How does a binder grip a set of β-strands on which greasy side chains lie close to charged ones? It has to cover the hydrocarbon without leaving an acid or an amine cut off from water and partners. That was the problem posed by our target, a PLAT domain-containing protein from Synergistaceae, and our binder was a nanobody. All the structures and outcomes here were predicted by a model, so experiments might tell a different story.

This was the target: MILEKDLIFCEGKELSGGDAATDVIDLVKGGDAIGDEMYFVGVCSAAGAGGTSAVFSLETSDASDFSTKKALYRSDEVTLAELTAGKKLFAVRVPRGCKRYLRGYIDVTGTFTAGKVDMFLVEGDHHSYEDL

This was the starting nanobody: QVQLVESGGSLVQPGGSLRLSCAASGRTLYIMVMGWFRQAPGKEREFVAAINLFFGDTNYADSAKGRFTLSRDNTKNTVYLQMNSLKPDDTAVYYCAASRKFSVDTDDGKYNYWGQGTQVTVSS

The predicted pose of the binder on its target:
Amino acid sequence: MILEKDLIFCEGKELSGGDAATDVIDLVKGGDAIGDEMYFVGVCSAAGAGGTSAVFSLETSDASDFSTKKALYRSDEVTLAELTAGKKLFAVRVPRGCKRYLRGYIDVTGTFTAGKVDMFLVEGDHHSYEDL
Amino acid sequence: QVQLVESGGSLVQPGGSLRLSCAASGRTLYIMVMGWFRQAPGKEREFVAAINLFFGDTNYADSAKGRFTLSRDNTKNTVYLQMNSLKPDDTAVYYCAASRKFSVDTDDGKYNYWGQGTQVTVSS
């Protein structure tokens, strides 16, 4: 089973490309369509090299070109040492305030010569309460 | 495609210990939860334990609490079930399961991928 394509911001996105936006997810009927049970998740799909660090963001906008944008989430700095293949980099509940469009954004420090990340949305109820 | 392979099942005496392993392969980056179910002959499959691979939070069936410990190896796509103080009632086929959702759920219908099982037998 693989994730549905409309929940994927990027797959194998190269850090060597520098600061960059991901693909855009169109929520169509506005941000409340995302619901309370969605997580923004990033994983390292290939080990980083050459750079120093990266910061990953979830951005939202009313405009498909992101001319007016808001950051909903910004990760802690992910160091080169943490950018190892298979590493789960972050997972956060999608905050309230989503507009029609969502995208991931990557800010790099230094010049990467290798490294790939996947960023996507995941359904699920991450239990922070004891149900048992 | 994700494949799950269990190992570590064997025959042990009551009061003994076993460590089960489940290794995931394929598109494992998208697996969020891994866990264990078991099925004794003539019984329905039942939840044992599961762990969220990002947050590390766990859920244990009442029959497992205090005796079984679930852990993960972040580098190997592998989860472990340490089973201590084993009883004859623990005799079952143990199945590894994985989910693409974050829910650490006791319902086996919430799990997308299943292993073939490993036999645990607790008897003299």

I number each chain sequentially, without an antibody scheme, and call the best design so far the template. At the start, the binder's Leu29, Tyr30 and Met32 in CDR1, Phe54 in CDR2 and Phe102 in CDR3 lay against the strands. Its Arg27 and Lys101 formed salt bridges with the target's Glu11 and Glu123, respectively.

The first design swapped Phe54 to Glu, and the modelled interface deteriorated. The ring had rested on the target's Val41, Val43, Lys88 and Ala91, whereas the glutamate version could not be placed reliably. Burying a carboxylate in that mostly nonpolar patch probably cost more than the nearby lysine could repay.

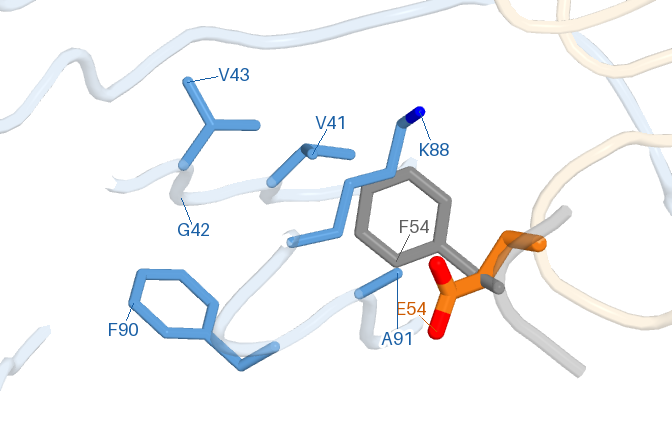
Phe54 to Glu, with the old side chain gray, the new one orange, and target residues including Val41, Val43, Lys88 and Ala91 blue. In every panel, a dashed line is a polar contact in that particular model; the discussion ignores those that don't recur across predictions.

Leu29 to Ala in CDR1, together with Leu53 to Ala in CDR2, was computed to be unfavorable. Leu29 had covered the target's Val43 and Ser45, while Leu53 had only grazed its Lys88. With both trimmed to methyl groups, no dependable binding pose emerged. Lost nonpolar contact was a plausible cause, though the pairing hid each swap's share.

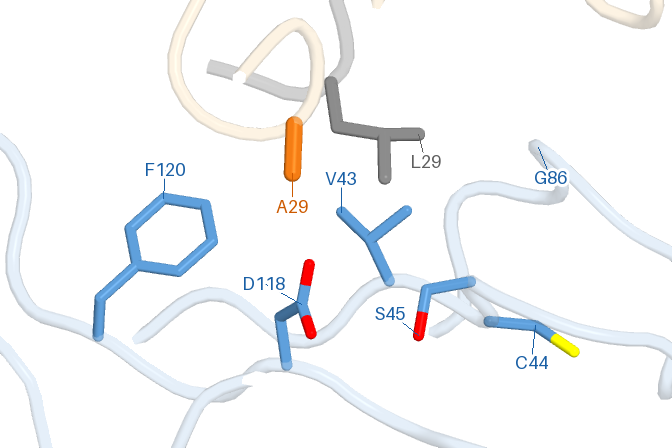
Leu29 to Ala, beside the target's Val43, Ser45 and Gly86.

Next came Tyr30 to Ile with Phe102 to Lys, a pair predicted to destabilize the complex severely. Tyr30 had hydrogen-bonded to the target's Glu11 and Asp118 and leaned on its Phe120. Phe102 had nestled among the target's Tyr39, Val41, Ala91, Val122 and Gly124, pairing backbones with Glu123. Isoleucine offered no hydroxyl, and lysine put a charge where a ring had been. Either could explain why the binder's position became uncertain.

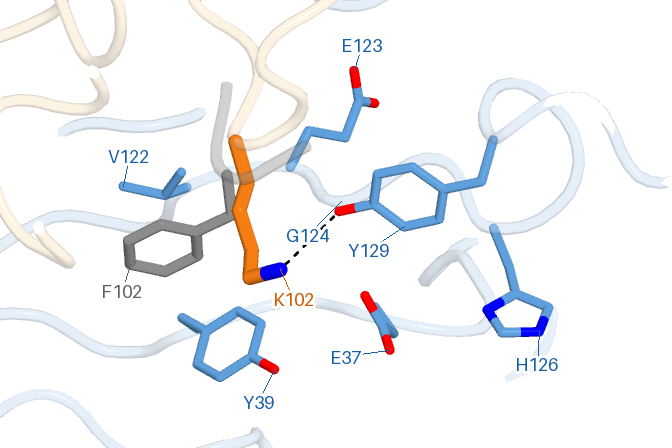
Phe102 to Lys, among the target's Tyr39, Val122 and Glu123.

Combining Ile31 to Glu with Phe54 to His gave a design far inferior by the score. Ile31, in CDR1, had made no lasting contact, and the variant gave no trustworthy structure to inspect. The smaller, more polar histidine may have suited the target's valines poorly, but the added acid could also have mattered. The starting nanobody remained the template.

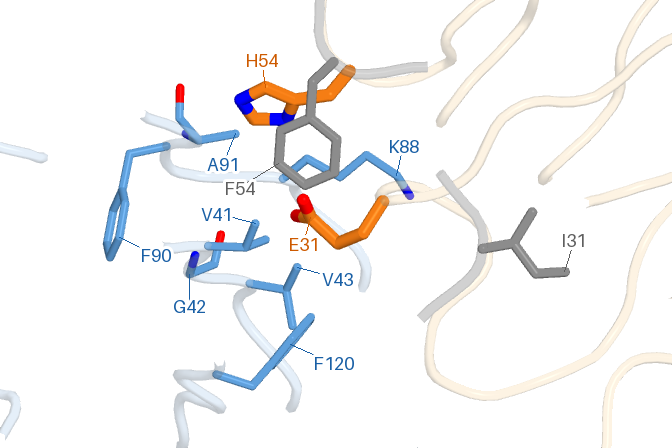
Phe54 to His and Ile31 to Glu, laid onto the earlier design's pose, near the target's Val41, Val43, Lys88 and Phe120.

With Val104 to Arg in CDR3, the modelled interface improved. Valine had found no steady partner, but arginine lay against Tyr129 and Leu132 in the target's C-terminal tail. Its length presumably let it reach these residues while keeping its charge near water. Although the binder's Phe55 stopped packing against the target's His126, this design became the template.

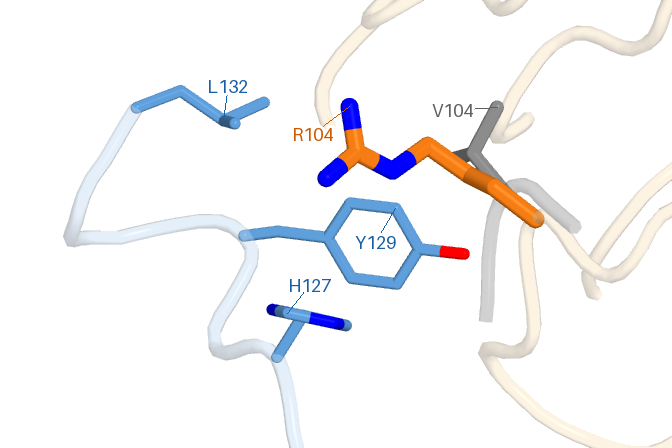
Val104 to Arg, with the target's His127, Tyr129 and Leu132.

On that background, Leu29 to Val plus Arg104 to Ile was expected to reduce affinity. Leu29 had touched the target's Val43, Ser45 and Gly86, whereas valine met Val43 and Phe120. Isoleucine at 104 let go of the tail. The whole binder shifted, costing Tyr30 its hydrogen bond to target Asp118 and Phe54 its contact with target Phe90. Both new side chains were shorter and β-branched, and either may have fitted badly.

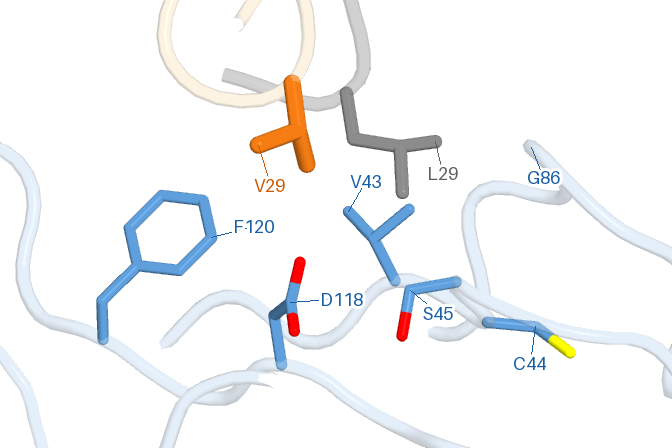
Leu29 to Val, near the target's Val43, Ser45, Gly86 and Phe120.

Arg100 to Lys, in CDR3, left the modelled interface about as good as before. Arginine had brushed the target's Glu4 and Val122, and lysine settled against its Leu3. Exchanging one flexible cation for another at the margin apparently mattered little, and the template kept its arginine.

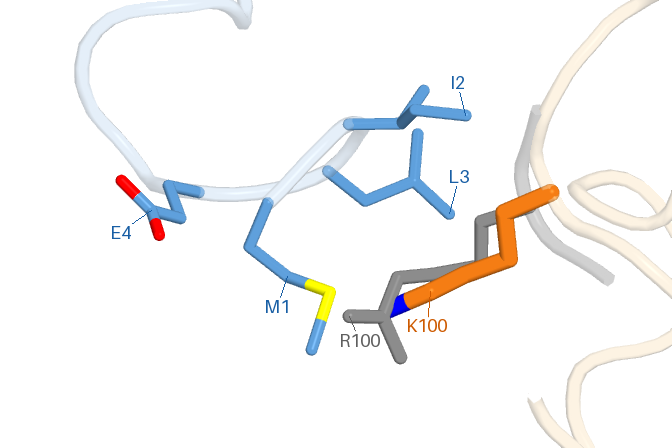
Arg100 to Lys, beside the target's Met1, Ile2, Leu3 and Glu4.

The design carrying Tyr30 to Trp and Phe55 to Val was inferior by the score. Tryptophan retained tyrosine's hydrogen bond to target Asp118 and its contact with Phe120, and also reached the target's Ile8 and Glu11. In CDR2, valine lost the hold that Phe55 had on target Ala91. Meanwhile, the target's Val41 traded the binder's Phe102 for Met32. With such mixed changes, the contacts did not reveal which swap was responsible.

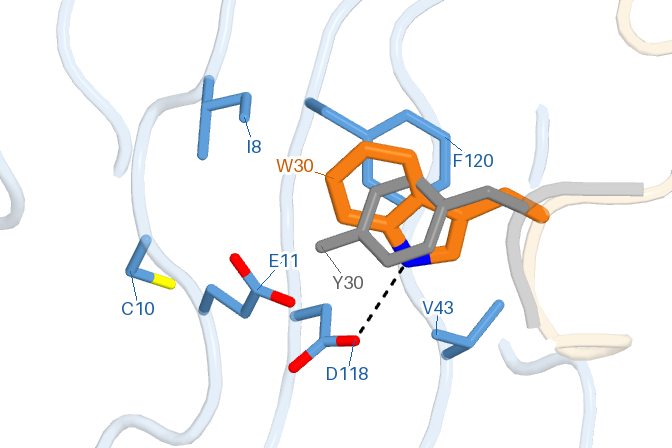
Tyr30 to Trp, with the target's Ile8, Glu11, Asp118 and Phe120.

Phe55 to Gln together with Asp105 to Glu was predicted to stabilize the complex. Glutamine only skimmed the target's Ala91, so a ring there seemed dispensable. In CDR3, Asp105 had lacked a steady partner, but glutamate, a methylene longer, reached the target's Tyr129. Backbone hydrogen bonds appeared from binder Thr28 to target Lys88 and from binder Arg104 to target Asp125, and the target's Val41 again passed from Phe102 to Met32. Neither swap could be credited alone, and both entered the template.

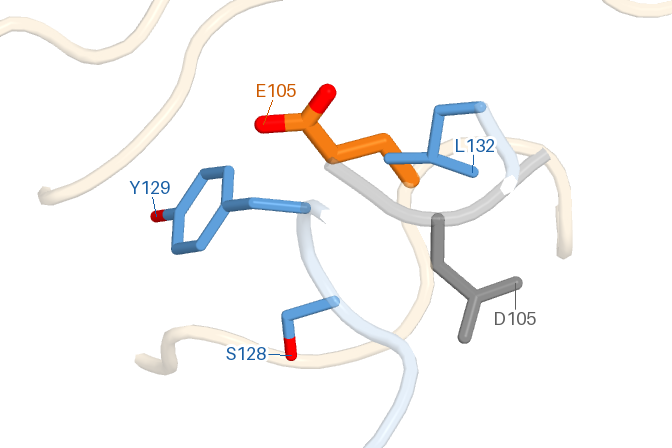
Asp105 to Glu, with the old binder laid onto the new pose, near the target's Ser128, Tyr129 and Leu132.

Ser103 to Thr, in CDR3, was computed to be unfavorable. Serine had made a backbone hydrogen bond with the target's Ser128, and threonine bonded to its Asp125 instead. The extra methyl may have nudged the loop into a less comfortable shape, so serine stayed.

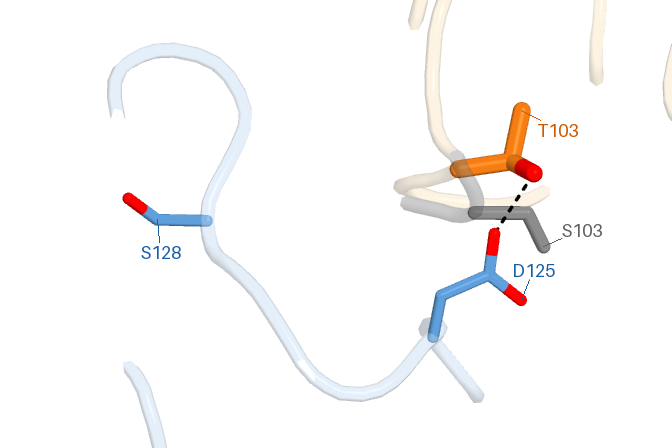
Ser103 to Thr, beside the target's Asp125 and Ser128.

When Leu53 to Ile was paired with Ser103 to Ala, the modelled interface deteriorated sharply. In the template, Leu53 now rested on the target's Lys88, and Ser103 bonded to its Ser128. The variant had no convincing docked arrangement. Moving the branch point at 53 or removing the hydroxyl at 103 might each have unsettled a loop.

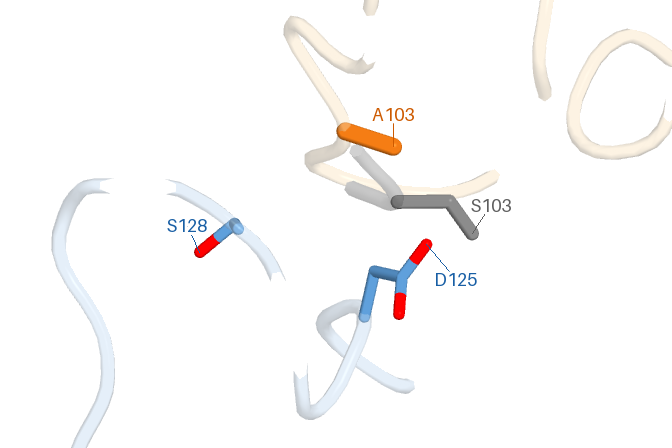
Ser103 to Ala, with the target's Asp125 and Ser128.

Leu53 to Trp, on its own, was expected to reduce affinity greatly. Leucine had fitted against the target's Lys88, but with tryptophan the binder could not be positioned with any certainty. Lysine offers a short run of methylenes for packing, and the indole was probably too bulky for the space beside them.

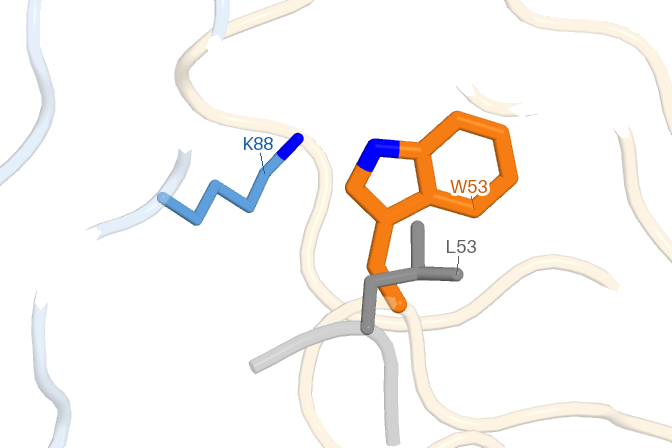
Leu53 to Trp, next to the target's Lys88.

The neighboring swaps Leu53 to Ile and Phe54 to Ser were computed to be highly unfavorable. Leu53 had leaned on the target's Lys88, and Phe54 had spanned its Val41, Val43, Lys88, Phe90 and Ala91. No reliable pose remained. A small, polar serine seemed unable to cover that patch, although the isoleucine, never tried alone, could have contributed.

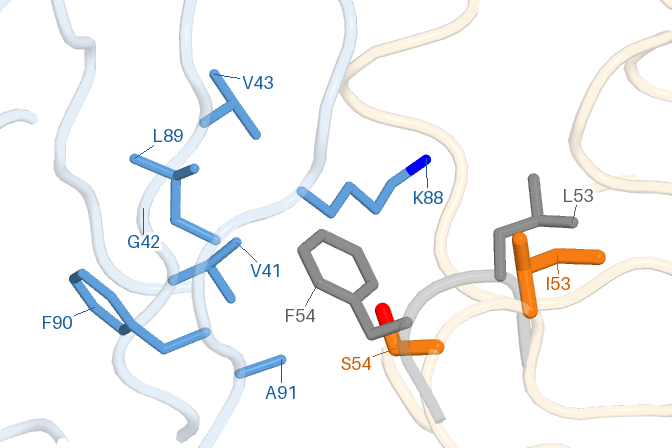
Phe54 to Ser and Leu53 to Ile, against the target's Val41, Val43, Lys88, Phe90 and Ala91.

Asn59 to Tyr with Ser103 to Thr came out inferior by the score. At 59, in CDR2, both side chains touched the target's Leu132, so the ring found no new partner. Threonine gave up serine's hydrogen bond and merely brushed the target's Asp125 and Ser128. Its earlier showing alone suggested that it could account for the decline.

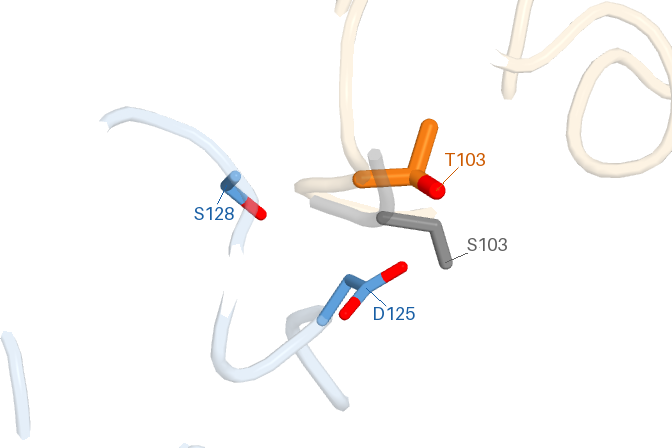
Ser103 to Thr, near the target's Asp125 and Ser128.

Leu53 to Tyr was predicted to destabilize the complex markedly. Where leucine had packed beside the target's Lys88, tyrosine left the binder without a well-defined placement. As with tryptophan, the likely reading was that this position had little room for a large, rigid ring.

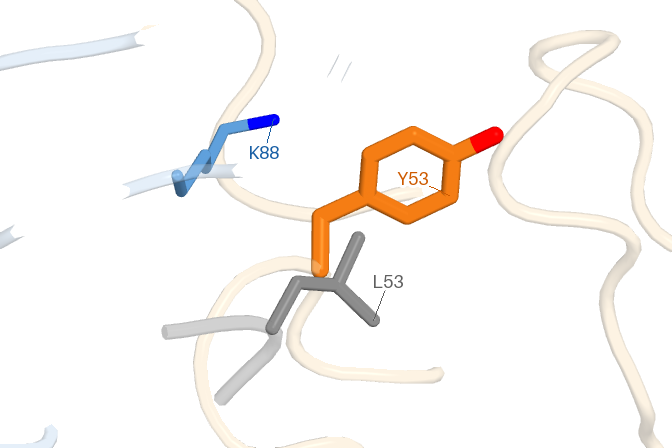
Leu53 to Tyr, beside the target's Lys88.

In CDR1, Leu29 to Phe plus Met32 to Phe made the modelled interface deteriorate badly. Leu29 had lain on the target's Val43, Ser45 and Gly86, with a backbone hydrogen bond to Lys88. Met32 had stretched across the target's Val41, Phe120 and Val122. The variant yielded no credible pose. Both swaps preserved nonpolar character, which pointed to size or shape at one or both positions.

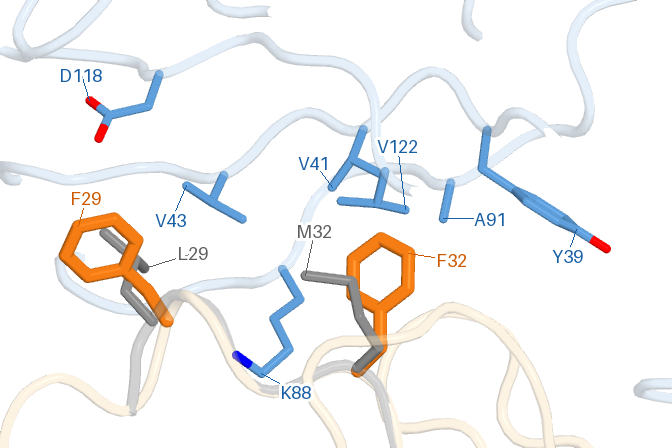
Leu29 to Phe and Met32 to Phe, laid onto the earlier design's pose, with the target's Val41, Val43, Lys88 and Val122.

Arg100 to Ile was expected to enhance affinity. Arginine had made only glancing contact with the target's Val122, and isoleucine lightly touched its Ile2 and Val122, too little to explain the gain. Since lysine had changed nothing on an earlier template, a neutral, nonpolar side chain may simply have suited these neighbors better than a cation. The swap was kept.

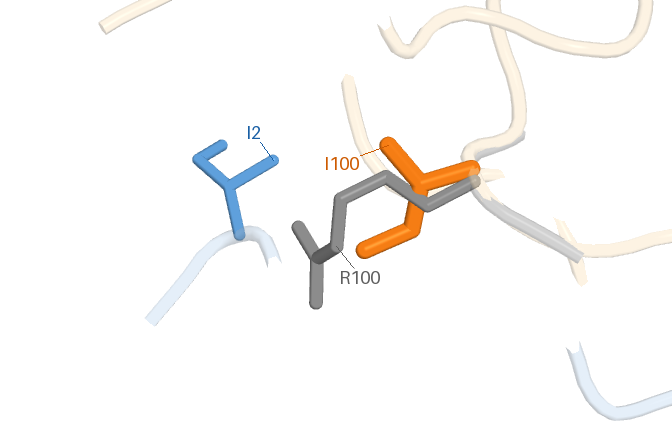
Arg100 to Ile, next to the target's Ile2.

That design was the best overall, far superior to the start by the score, and its interface was predicted with confidence. It carried Phe55 to Gln, Arg100 to Ile, Val104 to Arg and Asp105 to Glu.

This was its sequence: QVQLVESGGSLVQPGGSLRLSCAASGRTLYIMVMGWFRQAPGKEREFVAAINLFQGDTNYADSAKGRFTLSRDNTKNTVYLQMNSLKPDDTAVYYCAASIKFSRETDDGKYNYWGQGTQVTVSS

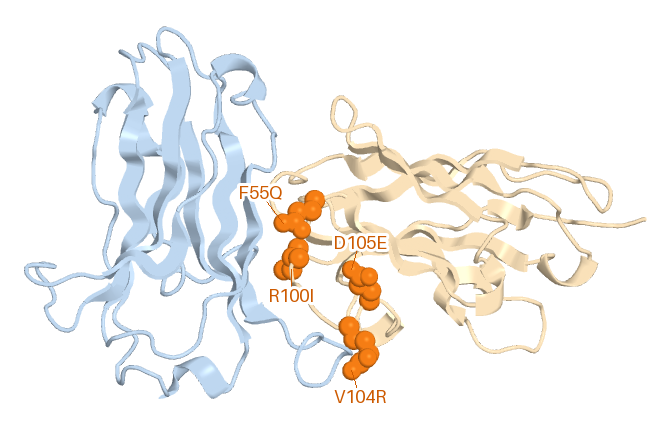
The whole final complex, with the target pale blue, the binder pale orange, and side chains that differ from the start as orange spheres.

So what did this target want from a binder? The predictions favored keeping a closely fitted nonpolar core: Phe54 over the target's Val41, Val43 and Ala91, Phe102 against its Tyr39 and Val122, and the nonaromatic Leu29 and Met32 alongside. Around that core, the binder's Tyr30 offered a hydrogen bond to target Asp118, Lys101 paired with target Glu123, and Leu53 lay beside target Lys88. Backbone hydrogen bonds tied CDR1 to that same lysine, and CDR3 to the target's Glu123 and Asp125.

The predicted gains came at the binder's margins, from isoleucine at 100, arginine at 104, and glutamine at 55 together with glutamate at 105, although packing on the target's tail was no longer among the final design's contacts. The predictions argued against an acid at 54, large rings at 53 and threonine at 103. Less directly, through paired swaps, they also disfavored other polar residues at 54, a charge at 102, a shorter side chain at 29, and phenylalanines at both 29 and 32.